Shaping a nanobody against a clostridial DUF327 protein

How do you grip a surface where acidic and polar side chains sit right beside greasy ones? Covering the greasy groups is favorable, but every polar group buried along with them loses its water and needs a new partner. That is the problem posed by this site of helices and loops on a DUF327 domain-containing protein from Clostridia.

The target sequence, possibly one domain of the protein, is: MEIQRINSNTPVKRDKPSIGEKKSFAQSFSFAKEKKNDEQLKRMLDDIKKKGNRLAITKCYADVKSYKNMIKEYLESVLSYMYDVKKDISFWQTQYFITVDVIDNKLEELTQALLENQGENIDIASTIDEISGLIVDIYK

The starting binder, a nanobody, is: QVQLVESGGGLVQAGGSLRLSCAASGSISSYKLTGWYRQAPGKQRELVAAISSSGRIYYADSVKGRFTLSRDNAKNTVYLQMNSLKPEDTAVYYCNVHSGDSYWGQGTQVTVSS

Folding the sequences together gives this model.
Amino acid sequence: MEIQRINSNTPVKRDKPSIGEKKSFAQSFSFAKEKKNDEQLKRMLDDIKKKGNRLAITKCYADVKSYKNMIKEYLESVLSYMYDVKKDISFWQTQYFITVDVIDNKLEELTQALLENQGENIDIASTIDEISGLIVDIYK
Amino acid sequence: QVQLVESGGGLVQAGGSLRLSCAASGSISSYKLTGWYRQAPGKQRELVAAISSSGRIYYADSVKGRFTLSRDNAKNTVYLQMNSLKPEDTAVYYCNVHSGDSYWGQGTQVTVSS
């Protein structure tokens, strides 16, 4: 009687992030320390788009981290700007945080793809294009 | 049409605590954003805390560390635990949900005396 090999390959897939990793960059916002004018915000947006285009080519994790930091600074600056220029921010602010949540989800997808699978499991260029569109929509 | 019922406001001394509740007629886990705004006299309505459908919570910097937003999906209720209250927290607090259109509660007064 021959003993069959036991196939025990069911992986337990439970990657619980640490408490520190559960915090997205968007869970808590500060107003930017330095106020930006409209021209400075447009320049920051252009720099983010250039970084996104480079990230779509390089597909490296270090570029994702830099990209996220540039986006965070921009979003904080836009929020501070809109508080200064709008008479009633409540509707805009609701839309702002809805959009920020979508951006944060997409940035998390990019981060995981580049950490685990080296970028082959998602369309990185398409995801970056979607983020760029959302960032433009916030400022309008 | 979404209906929101707020409760838990009142008068409290500085340093005190209050817990606001907002019961929604629909499933709050399906709304894009659910949370609390406040409006003090002569000021614009501002976000205090909100939770997204993905479960992320956003706080105004002025309340971070003092206020805690939580959600009970089984009760379709969102809570705002407000600790270490200051006179500048005095305002009408509004529950808000967003699912395409915004829906607002009628507001509950919070008054923090010095």

Residues are numbered sequentially along each chain, without an antibody numbering scheme. Every structure and outcome here is a model's prediction, and none has been measured. Each candidate is compared with the current lead, which is initially the starting design.

We begin in the binder's CDR2, where R56 forms salt bridges with target D101 and D104, rests against D104 and N105, and hydrogen bonds to N105. Does R56P compromise recognition of the target? Yes, predicted recognition is severely compromised. No reliable bound arrangement emerges, so we can only infer the cause: proline removes a long, positive side chain from an acidic patch and also constrains the backbone.

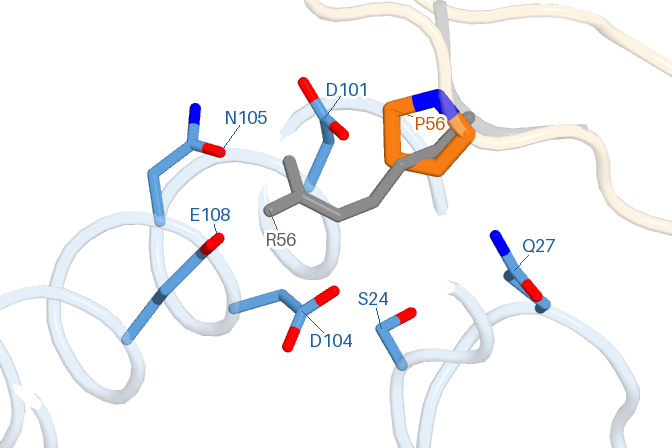
R56P is laid onto the earlier pose near target D101, D104 and N105, with the old side chain gray, the new one orange and target residues blue. These views use one predicted model apiece and draw its polar contacts as dashes; some don't hold up in repeat predictions, and the text doesn't count them.

Nearby in CDR2, S54 hydrogen bonds to target D101. Would the binder bind better or worse after S54P? Worse, according to the model, which cannot place this candidate with confidence. Proline has no hydroxyl to offer the aspartate, and its ring may distort the turn.

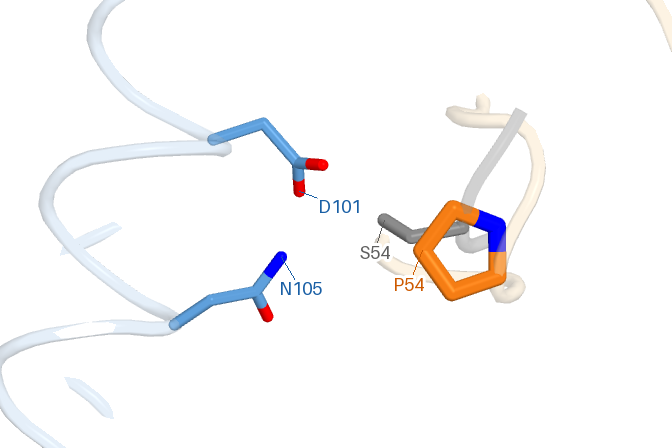
S54P is shown with target D101 and N105.

Suppose that same serine, bonded to target D101, becomes asparagine. What is the expected binding outcome of S54N? Probably greatly diminished binding, with no dependable picture of the complex. Asparagine can donate hydrogen bonds too, so polarity alone seems insufficient, and serine's size and geometry may matter.

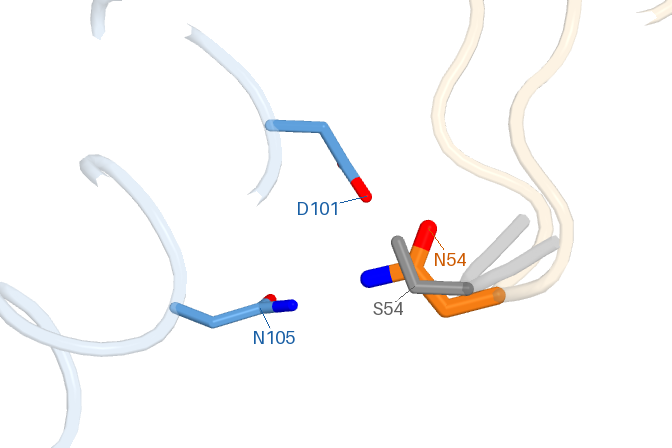
S54N is overlaid on the earlier pose beside target D101 and N105.

Over in CDR3, S102 has no consistent contact with the target. Does S102N compromise recognition? No, predicted recognition improves. N102 lies against target F91 and T94 and hydrogen bonds to T94, while binder W104 gains a contact with T94 and H98 loses one. The longer amide apparently spans a gap that serine cannot. This candidate becomes the current lead.

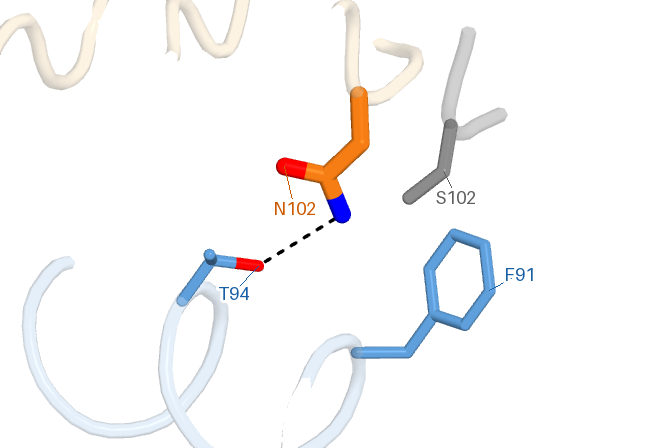
S102N is shown with target F91 and T94.

With N102 in place, binder S54 still hydrogen bonds to target D101. Would the binder bind better or worse after S54P now? Much worse, the model predicts, and it finds no convincing placement. The added CDR3 contacts evidently do not make up for disturbing CDR2.

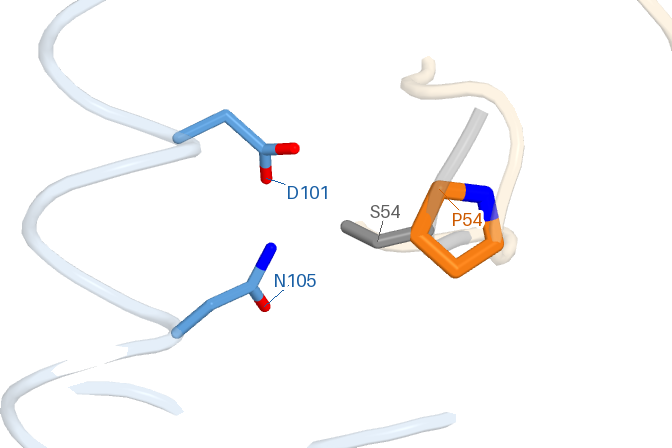
S54P is superimposed on the earlier pose near target D101 and N105.

Return to binder R56, with its salt bridges to target D101 and D104 and its hydrogen bond to N105. What is the expected outcome of R56Q? Probably a large loss of binding. The position of the binder becomes uncertain. Glutamine lacks proline's backbone constraint and can still hydrogen bond, which suggests that arginine's charge or reach is what goes missing.

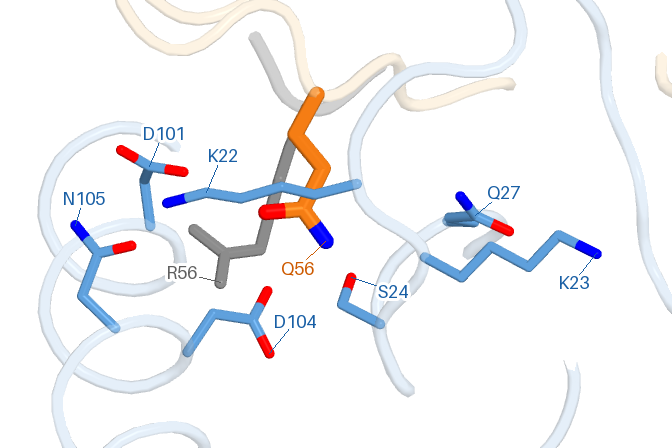
R56Q is laid onto the earlier pose with target Q27, D101, D104 and N105.

That arginine also lies along target D104 and N105, contributing surface as well as charge. Does R56W compromise recognition? Yes, modelled recognition suffers badly, and no trustworthy complex results. A broad aromatic ring seems no substitute for a flexible chain with a positive tip.

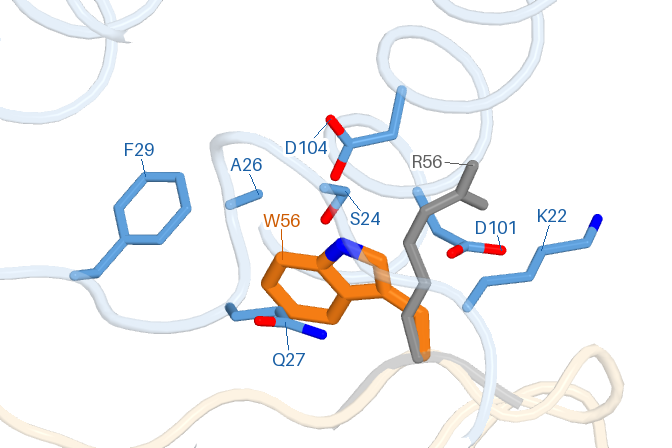
R56W is overlaid on the earlier pose near target Q27, F29, D101 and D104.

In the current lead, H98 of CDR3 rests on target I98. Would the binder bind better or worse after H98S? Better, by prediction. Yet S98 only grazes target T94, Q95 and I98. The binder shifts: its D61 gains a hydrogen bond to target S28, its S99 backbone gains one to Q95, and its L33 leaves target F97. Perhaps the smaller residue lets the surrounding interface settle more favorably. H98S joins S102N in the current lead.

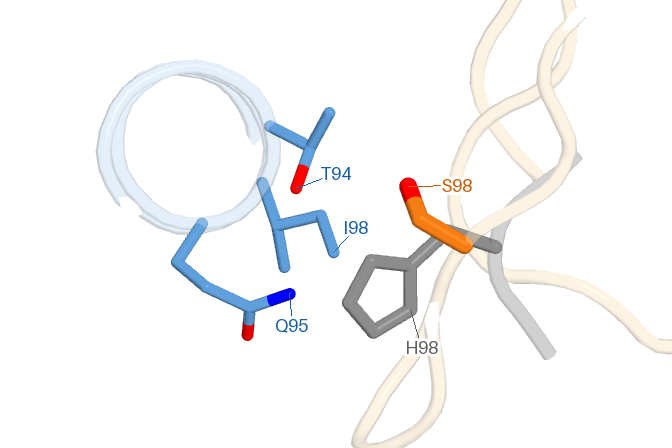
H98S is shown with target T94, Q95 and I98.

Y59 in CDR2 shares a backbone-to-backbone hydrogen bond with F29 in a target loop. What is the expected binding outcome of Y59P? Probably sharply diminished binding, and the model settles on no clear arrangement. Proline lacks an amide hydrogen and restricts backbone angles, either of which could upset the pairing between the two chains.

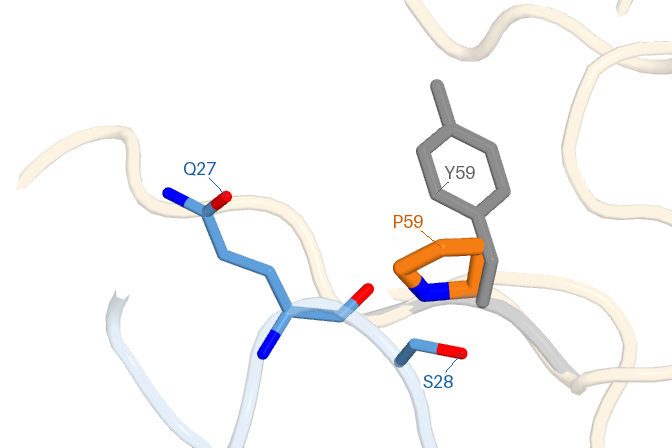
Y59P is superimposed on the earlier pose beside target Q27 and S28.

In CDR1, L33 now sits against target I98. Does L33F compromise recognition? Yes, the predicted damage is large. There is no reliable complex to inspect, but both side chains are hydrophobic, so shape is the likely issue. The bigger, rigid ring may crowd the target helix or the binder's own neighboring residues.

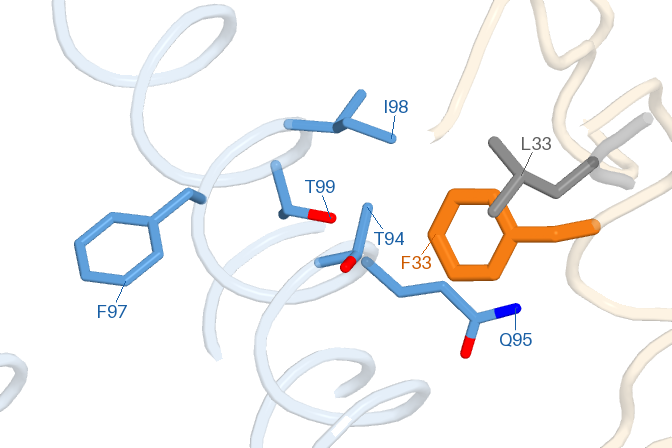
L33F is laid onto the earlier pose near target T94, F97 and I98.

Binder N102 touches target F91 and T94 and hydrogen bonds to the latter. Would the binder bind better or worse after N102M? Worse, the prediction says. Methionine touches both residues but loses the hydrogen bond. As the binder shifts, its L33 reaches T94, and its Y37 trades contacts with Q93 and T94 for a contact with S90 and a hydrogen bond to T94. Binder Q44 also loses a bond to the target K87 backbone. The amide's hydrogen bond probably matters, though the rearrangement may contribute.

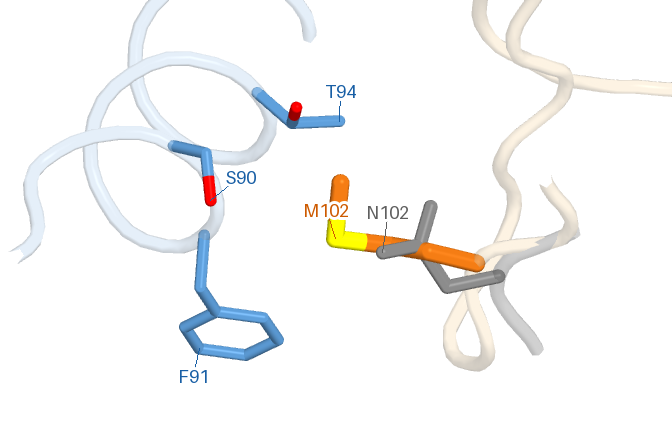
N102M is shown with target S90, F91 and T94, with the old binder laid onto the new pose.

Also in CDR3, S99 hydrogen bonds through its backbone to target Q95. What is the expected outcome of S99M? Probably diminished binding. M99 makes no lasting contact with the target. Even a backbone bond can depend on the side chain, and the bulkier methionine may nudge the loop out of position.

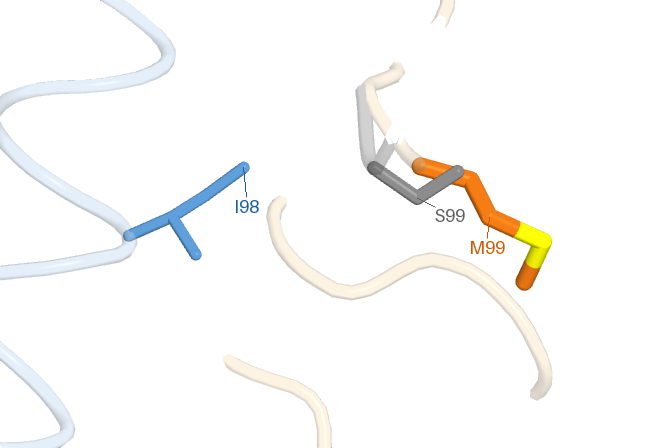
S99M is shown with target I98.

Consider binder Y59 again, its backbone paired with target F29. Does Y59N compromise recognition? No, recognition is predicted to improve. N59 keeps the backbone bond, and the binder shifts. Framework Q44 gains hydrogen bonds through its own backbone to target Y83 and to the backbone of target I89, while binder E46 loses contact with Y83. The unchanged bond at position 59 does not explain the gain, which may come from that repositioning. Y59N is carried into the current lead.

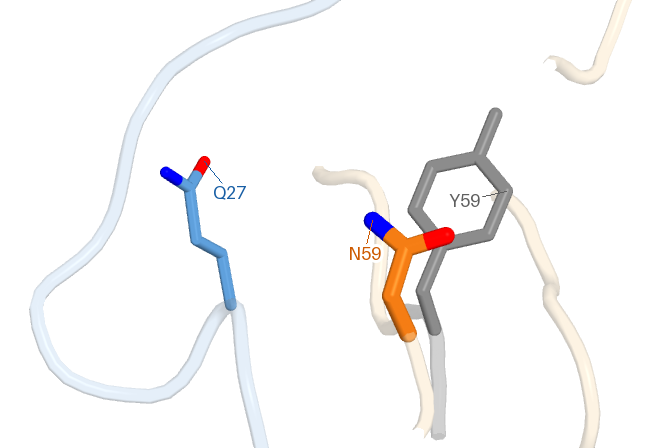
Y59N is shown with target Q27.

Binder S54 retains its hydrogen bond to target D101. Would the binder bind better or worse after S54V? Far worse in the model, with no credible bound arrangement. Valine is fairly small, but it is branched and has no hydroxyl. Taken with proline and asparagine, it suggests that this spot calls for a compact hydrogen bond donor.

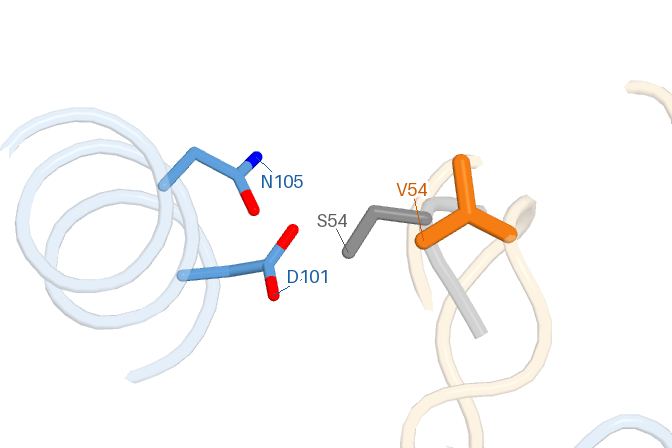
S54V is overlaid on the earlier pose with target D101 and N105.

Y58 in CDR2 nestles against target A26, F29, V100 and D101, and hydrogen bonds to D101 and D104. What is the expected binding outcome of Y58S? Probably much weaker binding, and the binder can no longer be placed reliably. Serine keeps a hydroxyl, but without the ring it presumably can neither fill the space between loop and helix nor reach the aspartates.

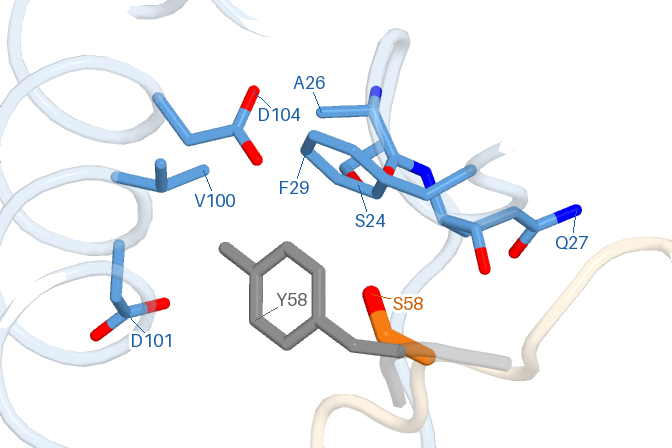
Y58S is laid onto the earlier pose among target A26, F29, V100, D101 and D104.

The best design overall carries Y59N/H98S/S102N. It is predicted to be far better than the start, and its interface is modelled with confidence.

Its sequence is: QVQLVESGGGLVQAGGSLRLSCAASGSISSYKLTGWYRQAPGKQRELVAAISSSGRIYNADSVKGRFTLSRDNAKNTVYLQMNSLKPEDTAVYYCNVSSGDNYWGQGTQVTVSS

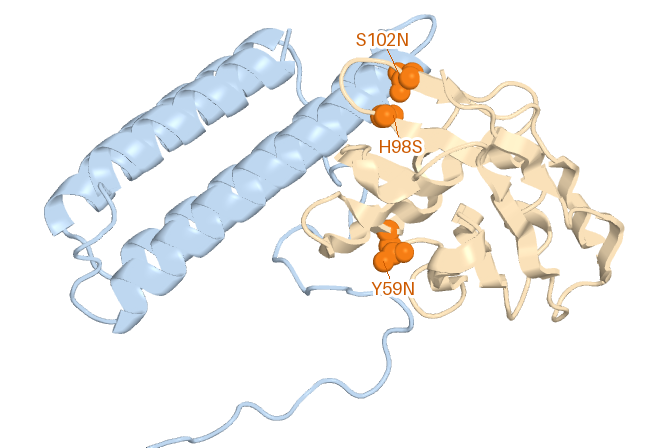
The whole final complex shows the target in pale blue and the binder in pale orange, with the Y59N/H98S/S102N side chains as orange spheres.

So what does this target want from a binder? At the target's D101, D104 and N105, the predictions favor a CDR2 with serine at 54, arginine at 56 and tyrosine at 58: a small hydroxyl, a long cation and a ring with a polar tip. In the final complex, R56 keeps its packing and its bond to N105 but not its salt bridges, so reach may count alongside charge. Binder position 59 needs a backbone that can pair with target F29, and asparagine is preferred there to tyrosine.

Along target F91 to I98, the predictions favor small serines at binder 98 and 99, an asparagine at 102 that both packs and hydrogen bonds, and leucine over phenylalanine at 33. Binder K32 and S52 and framework Y37, Q44, R45, L47, D61 and W104 complete the modelled interface, although no swap tests them. The predictions argue against proline at 54, 56 or 59, larger side chains at 54, glutamine or tryptophan at 56, shrinking Y58, and methionine at 99 or 102.